The starting design is a 66-residue minibinder that lays its strands against the small subunit of 3-isopropylmalate dehydratase from Lachnospiraceae.

Target: MSQIFVFHSDVDTDQIIASQYLLLPNIEEMKGHTFESLDGSFAAKVQPGDIIVADENFGCGSSREQAPAVLKALGVKAVIAKSFARIFYRNAINIGLPVLVCKDIQAAASPEKTAELDLTEGAIVLDGETYHCTKLPEYMQQILNQGGLIASLNQD

Starting binder: MIKLIDAEYDGKKYLIIKAGNEYQIAVEEDGKLIIIQAETEEEKEELNKKGDELIKKYAIKVEEIN

In silico complex, binder last:
């Protein structure tokens, strides 16, 4: 079961990881500052397998490859949103962070609920109620679960 | 093999994800991606034909994820 972190529309890449932290030498040093301006305790609370739920236009603003990277490094299982900005979506797919579109989930999600996400089927169960996200090709979903093709070959 | 393809056609910007014989196509509207839904078998066939055409004729960038 996964904890859910709920955010609003137009969460931009600066809110995900502020530009001042991009000077740090690697993602592992950056990830502790994730969502600092929106929820300063997020990086301390999030556990591997937890889920981000957002509304419209997640990842808007400037191109910032570090934004999906810090989320992946914290073990976020997926970001589920009503829609995504183009550049964030492309960057997330490229590094193996699952991103799913679901129009109805933000209104139903709350921090008090737990979730069970099936990335292969693109389905999430919130307190016993099933929501269907946009389904990615099955082969691609399996690779995203392993953190991308290169990451799965390199094993930590 | 997974490919990420940027394409432009008729004033619209597309992002196509091709995984083997399966496609996801998104069109950009106002900076946001709108994913084209295909639920029926006929819609899936149309999606695949559209994806093939966009890649073959209108791709401006192709990136492989390996």
């Amino acid at each position: 079961m996964s904890q859910i972190f709920v955010f609003h529309s137009d969460v931009d890449t600066d809110q995900i990881i502020a530009s001042q932290y991009l000077l740090l030498p690697n993602i592992e040093e950056m990830k502790g500052h994730t969502f600092e301006s929106l929820d300063g305790s997020f990086a301390a609370k999030v556990q591997p397998g937890d889920i981000i739920v957002a509304d419209e236009n997640f990842g808007c603003g400037s191109s910032r490859e570090q934004a999906p990277a810090v989320l992946k490094a914290l073990g976020v299982k997926a970001v589920i949103a009503k829609s995504f900005a183009r550049i964030f979506y492309r960057n997330a797919i490229n590094i193996g962070l699952p991103v799913l579109v679901c129009k109805d989930i933000q209104a139903a999600a709350s921090p008090e609920k737990t979730a069970e996400l099936d990335l292969t089927e693109g389905a999430i169960v919130l307190d016993g109620e099933t929501y269907h996200c946009t389904k990615l090709p099955e082969y691609m979903q399996q690779i995203l679960n392993q953190g991308g093709l290169i990451a799965s070959l390199n094993q930590d | 093999m997974i490919k990420l393809i940027d394409a432009e056609y008729d004033g619209k910007k597309y992002l196509i994800i091709k995984a083997g014989n399966e496609y996801q196509i998104a069109v950009e509207e106002d900076g946001k991606l709108i994913i084209i839904q295909a639920e029926t078998e006929e819609e899936k066939e149309e999606l695949n034909k559209k994806g093939d055409e966009l890649i073959k004729k209108y791709a401006i960038k192709v990136e492989e994820i390996n």

The binder's Ile2, Leu4, Ile17 and Ile65 cover a hydrophobic patch around target Ile93, Met140 and Ile143. Its Asp6, Glu28 and Glu63 form salt bridges with target Arg86 and Arg90, while its Gly31 and Leu33 make backbone hydrogen bonds to target Arg86 and Phe84. All structures here are computed, so every effect on binding is a prediction rather than a measurement. Each mutant is made from, and compared with, the best design so far, called the template.

## Mutant 1

Q: After I2K+K13M+E63R, how well does the binder bind?

A: Probably less well, and it finds no reliable pose. Lys2 brings charge to a hydrophobic contact, and Arg63 puts a like charge where glutamate pairs with target Arg90. Either could be responsible.

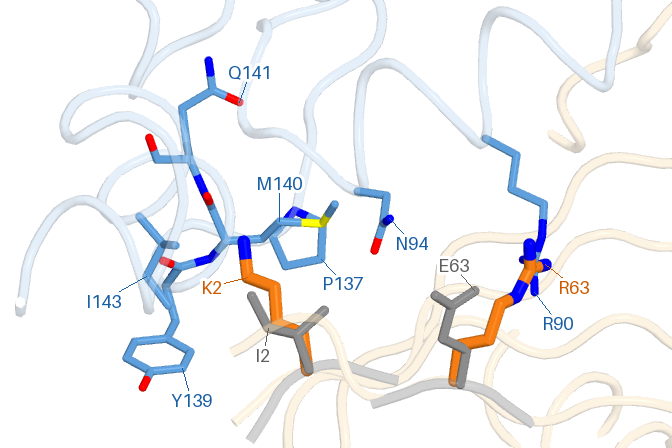
I2K+E63R is laid onto the template's pose near target Arg90, Met140 and Ile143, with old side chains gray, new ones orange and target residues blue. These views use one predicted model apiece and draw its polar contacts as dashes; a bond that most other predictions lack is treated as absent in the text.

## Mutant 2

Q: Will I2V let the binder engage the target more strongly?

A: No, predicted binding is about the same, so the template stays. The shorter valine still touches target Tyr139 and Ile143 and trades Met140 for Gln142, suggesting some tolerance for size here.

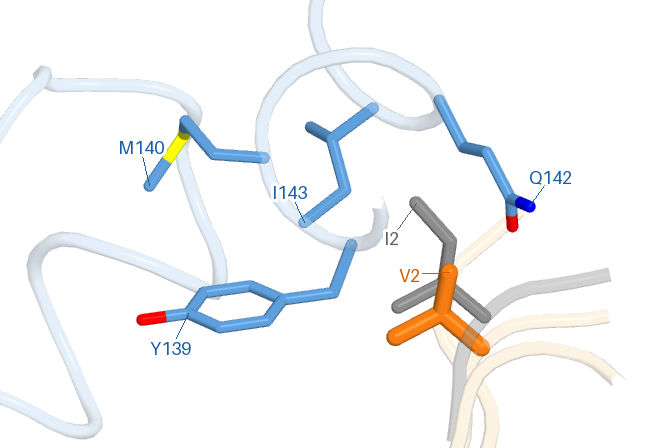
I2V sits beside target Tyr139, Met140, Gln142 and Ile143.

## Mutant 3

Q: Would L4D+K32Y+N66M compromise the binder's hold?

A: Yes, it likely would, and no dependable pose emerges. Aspartate replaces a leucine resting on target Arg90 and Ile93, while tyrosine cannot keep binder Lys32's salt bridge to target Glu56. Binder Asn66 has no steady contact to lose.

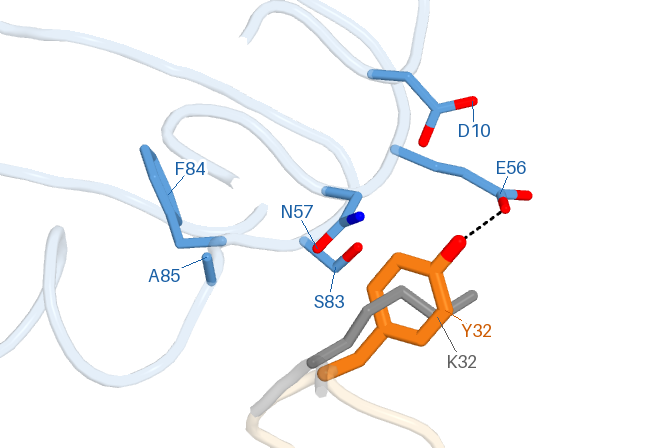
K32Y is shown near target Glu56, Asn57 and Ser83.

## Mutant 4

Q: Does the E22F mutant bind more tightly or more loosely than the template?

A: Far more tightly, by prediction, and it becomes the template. On the binder's third strand, Glu22 touches target Pro137 and hydrogen-bonds to the Glu138 backbone. Phenylalanine gives up that bond but lies against both Pro137 and Met140, probably suiting this nonpolar surface better than a charge does. Binder Ala19 also gains a backbone hydrogen bond to target Tyr139.

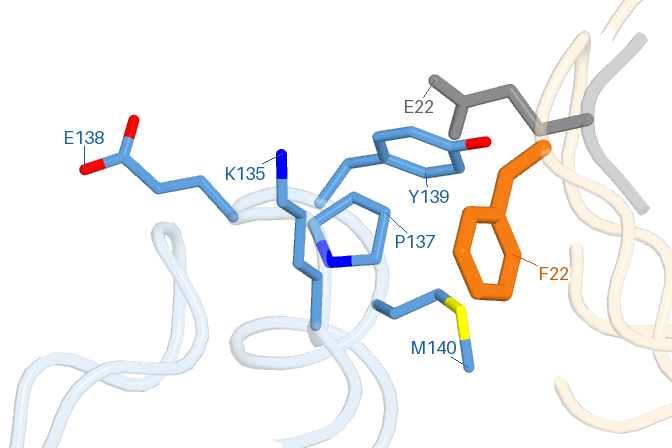
E22F appears with target Pro137, Glu138, Tyr139 and Met140.

## Mutant 5

Q: Does K13Q+A26G+K32Q sacrifice binding strength?

A: No, predicted strength improves, and all three changes are kept. On the fourth strand, binder position 32 trades its salt bridge with target Glu56 for a hydrogen bond to Ser83, staying against target Asn57. Binder Gln13 only grazes the target and Gly26 makes no steady contact, but the credit cannot be divided.

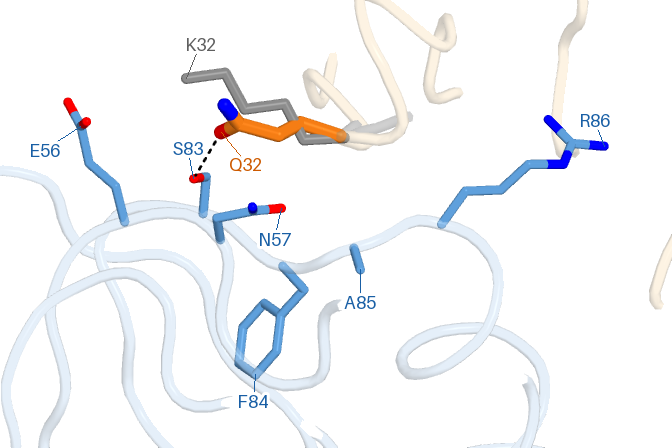
K32Q faces target Glu56, Asn57 and Ser83.

## Mutant 6

Q: How well does the binder bind after I25V+Q37E+E63T?

A: Probably better, making this the new template. Glu37, in a binder loop, gains a salt bridge to target Lys103. Binder Thr63 hydrogen-bonds to target Arg90, replacing a salt bridge there and a bond to Asn94, while binder Val25 has no steady contact. The new charge pair may outweigh those losses.

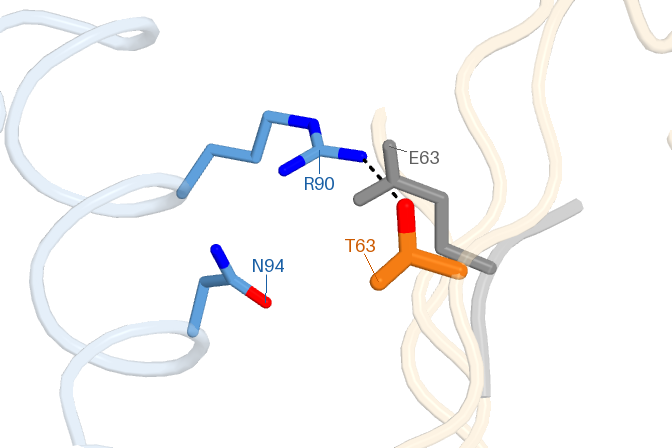
E63T is shown beside target Arg90 and Asn94.

## Mutant 7

Q: Will Q24Y+I35L+I65L make the binder engage more strongly?

A: No, far less strongly in the prediction. Binder position 24 loses its hydrogen bond to target Tyr89 and reaches Lys135 and Pro137 instead. Binder Phe22 loses Pro137 and Met140, so the tyrosine may be displacing it. Binder Leu65 also lacks isoleucine's contact with target Ile143, while position 35 remains marginal.

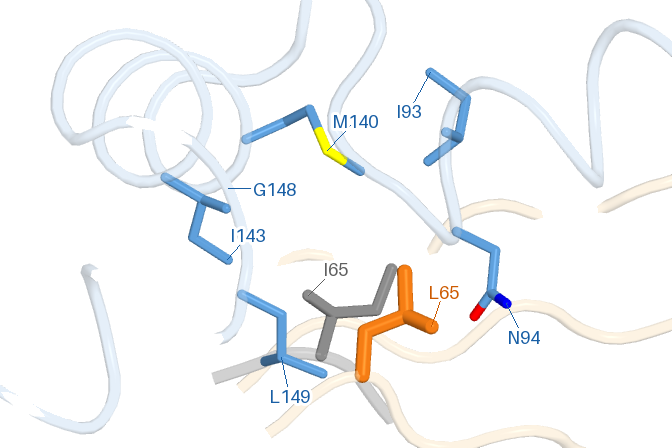
I65L lies near target Ile93, Asn94 and Ile143.

## Mutant 8

Q: Is L15S+F22G+K61E likely to compromise the hold?

A: Yes, a large loss is predicted, with no convincing pose. Glycine removes the ring covering target Pro137 and Met140, and serine shortens a side chain resting on target Arg90. Binder Glu61 should relieve repulsion from that arginine, but any benefit is apparently overwhelmed.

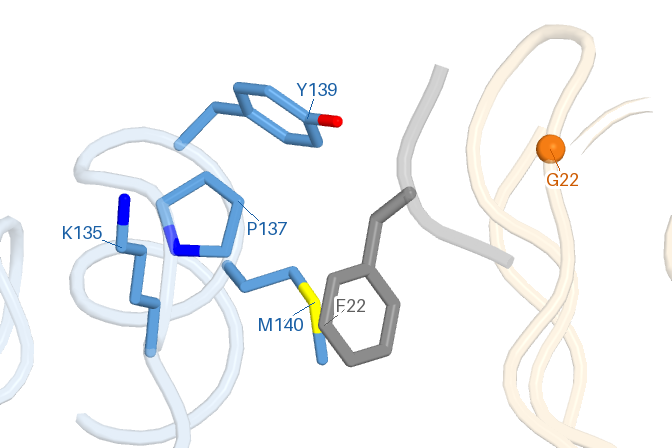
F22G is laid onto the template's pose by target Pro137 and Met140.

## Mutant 9

Q: Can you tell whether E28Q+Q32N+I65N binds more tightly or more loosely?

A: Much more loosely, as modelled. Binder Gln28 holds target Arg86 by a hydrogen bond in place of a salt bridge. Binder Asn65 leaves target Ile93, Asn94 and Ile143 for Leu149 and Ser152. Since binder Asn32 retains target Asn57 and Ser83, the lost charge and hydrophobic cover seem the likelier causes.

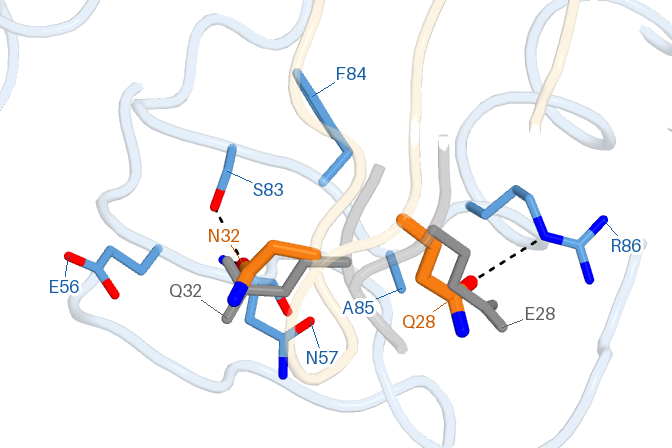
E28Q+Q32N appears with target Asn57, Ser83 and Arg86.

## Mutant 10

Q: Does F22V+G31F+I35Y cost binding strength?

A: Yes, predicted strength falls sharply, and the binder cannot be placed reliably. Valine offers target Pro137 and Met140 less surface than phenylalanine. Replacing binder Gly31 may distort the loop that bonds to target Arg86, and tyrosine adds bulk near target Tyr89 and Val101.

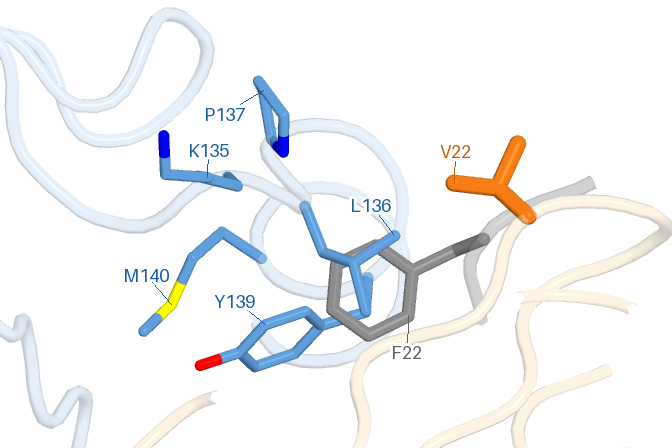
F22V sits by target Pro137, Tyr139 and Met140.

## Mutant 11

Q: After L4Y+L15E+Q32W, how does binding compare?

A: It is probably far worse, with no trustworthy pose to explain why. Large rings may crowd target Ile93 and Asn94 at binder position 4, and target Asn57 and Ser83 at position 32. Offering target Arg90 a glutamate in place of leucine does not rescue the combination.

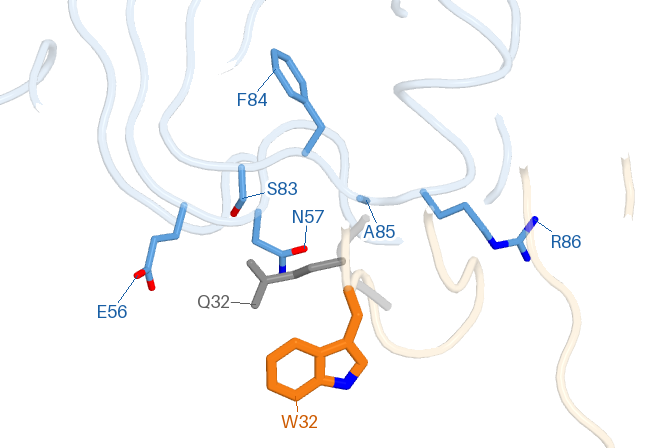
Q32W is laid onto the template's pose near target Asn57 and Ser83.

## Mutant 12

Q: Will L4S+E28D+Q32F strengthen the binder's engagement?

A: No, it is expected to weaken greatly, and the pose is uncertain. Serine offers little cover for target Ile93, the shorter aspartate may struggle to reach target Arg86, and phenylalanine's side chain cannot hydrogen-bond to target Ser83.

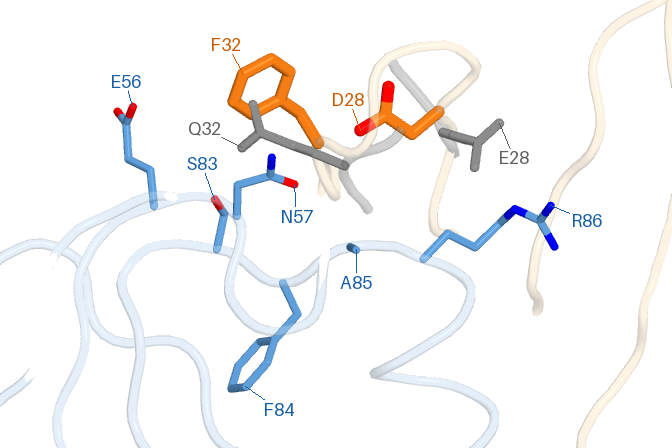
E28D+Q32F is laid onto the template's pose beside target Ser83 and Arg86.

## Mutant 13

Q: Would G20D+N21D+F22D loosen the hold on the target?

A: Yes, probably severely. None of the three aspartates makes steady contact, so the packing against target Pro137 and Met140 from position 22 disappears, along with backbone bonds from positions 21 and 22 to target Tyr139. Binder Gly31 and Glu37 also lose their partners, suggesting that the disturbance spreads.

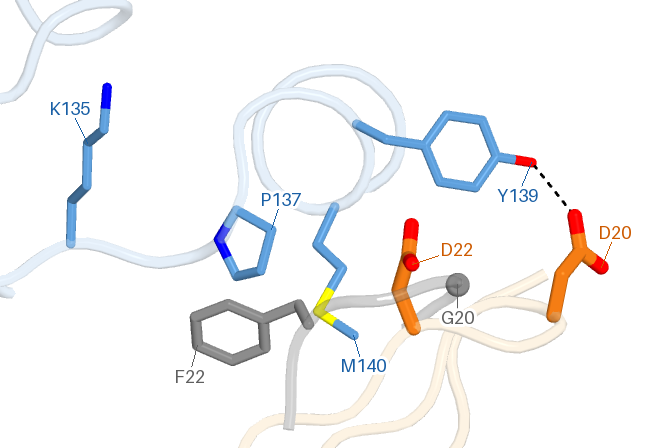
G20D+F22D is shown with target Pro137, Tyr139 and Met140.

## Mutant 14

Q: Would you expect I2L+L4F+N21F to bind more tightly or more loosely?

A: Far more loosely, the prediction says. Binder Leu2 keeps target Met140 but trades Ile143 and Leu144 for Leu149, and binder position 21 loses its backbone bond to target Tyr139. Binder Phe4 reaches target Arg90 as binder Asp6 and Leu15 stop packing against it. Shape seems to matter even when every replacement is hydrophobic.

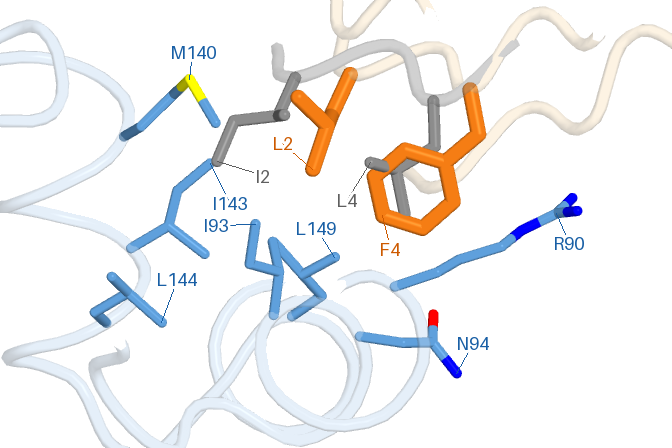
I2L+L4F lies among target Arg90, Ile93, Met140 and Leu149.

## Mutant 15

Q: Does Q13M+F22E+Q32K give up binding strength?

A: Yes, a great deal, as computed. Binder Glu22 loses target Met140 and sits near the like charge of Glu138, consistent with mutant 4 in reverse. Binder Lys32 regains its salt bridge to target Glu56 and binder Met13 stays against target Arg86, but these do not compensate.

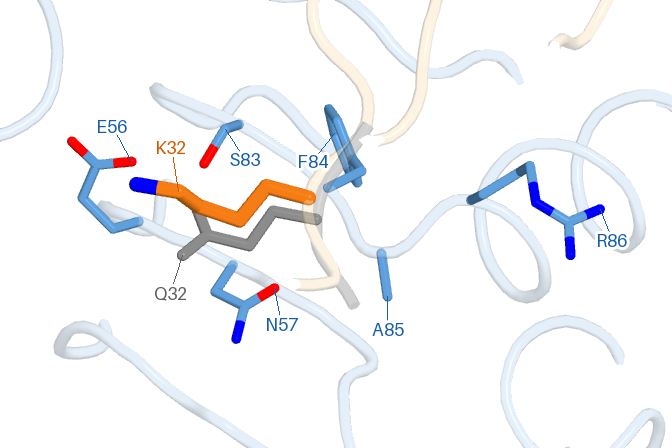
Q32K faces target Glu56, Asn57 and Ser83.

## Mutant 16

Q: With Q13S+Q32K+L33P, how well does the binder bind?

A: Probably far less well, and no clear pose is found. Binder Leu33 pairs its backbone with target Phe84 and rests on Arg86 and Tyr89. Proline lacks an amide hydrogen and may break that strand pairing, though the other changes also alter residues touching target Arg86 and Ser83.

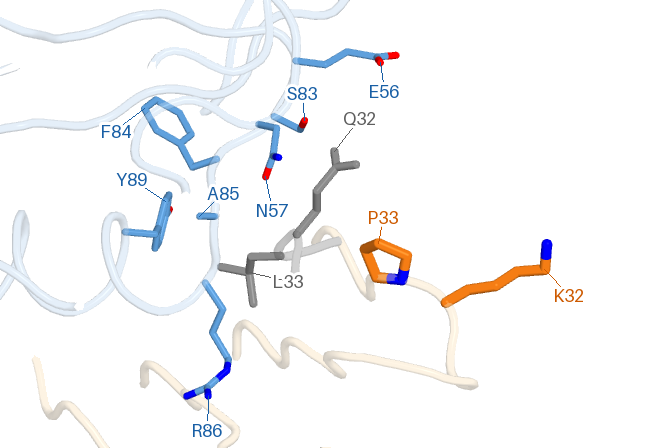
Q32K+L33P is laid onto the template's pose near target Phe84, Arg86 and Tyr89.

## What this target wants

The best design is mutant 6, which carries K13Q+E22F+I25V+A26G+K32Q+Q37E+E63T and is predicted to bind far better than the start.

Final binder: MIKLIDAEYDGKQYLIIKAGNFYQVGVEEDGQLIIIEAETEEEKEELNKKGDELIKKYAIKVTEIN

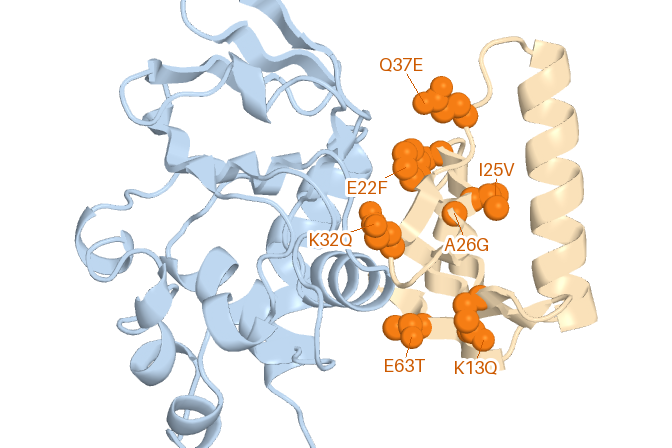
The final complex shows the target in pale blue, the binder in pale orange and the changed side chains as orange spheres.

The predictions most clearly favor phenylalanine at binder position 22, against target Pro137 and Met140, the only gain traced to a single change. They also favor keeping aliphatic side chains at binder positions 2, 4, 15, 17 and 65 over the target's helices, with valine tolerated at position 2 in the starting design.

Around this core, the favored binder offers Asp6 and Glu28 to the target's arginines and keeps Gly31 and Leu33 for backbone pairing. Its Gln24, Gln32 and Thr63 hydrogen-bond to target Tyr89, Ser83 and Arg90, and its Glu37 pairs with target Lys103.

The predictions disfavor small or acidic residues at binder position 22, polar residues on the hydrophobic patch, large rings at positions 4, 24, 31 and 32, and proline at 33. Most of these warnings come from combined changes, so each is less certain on its own.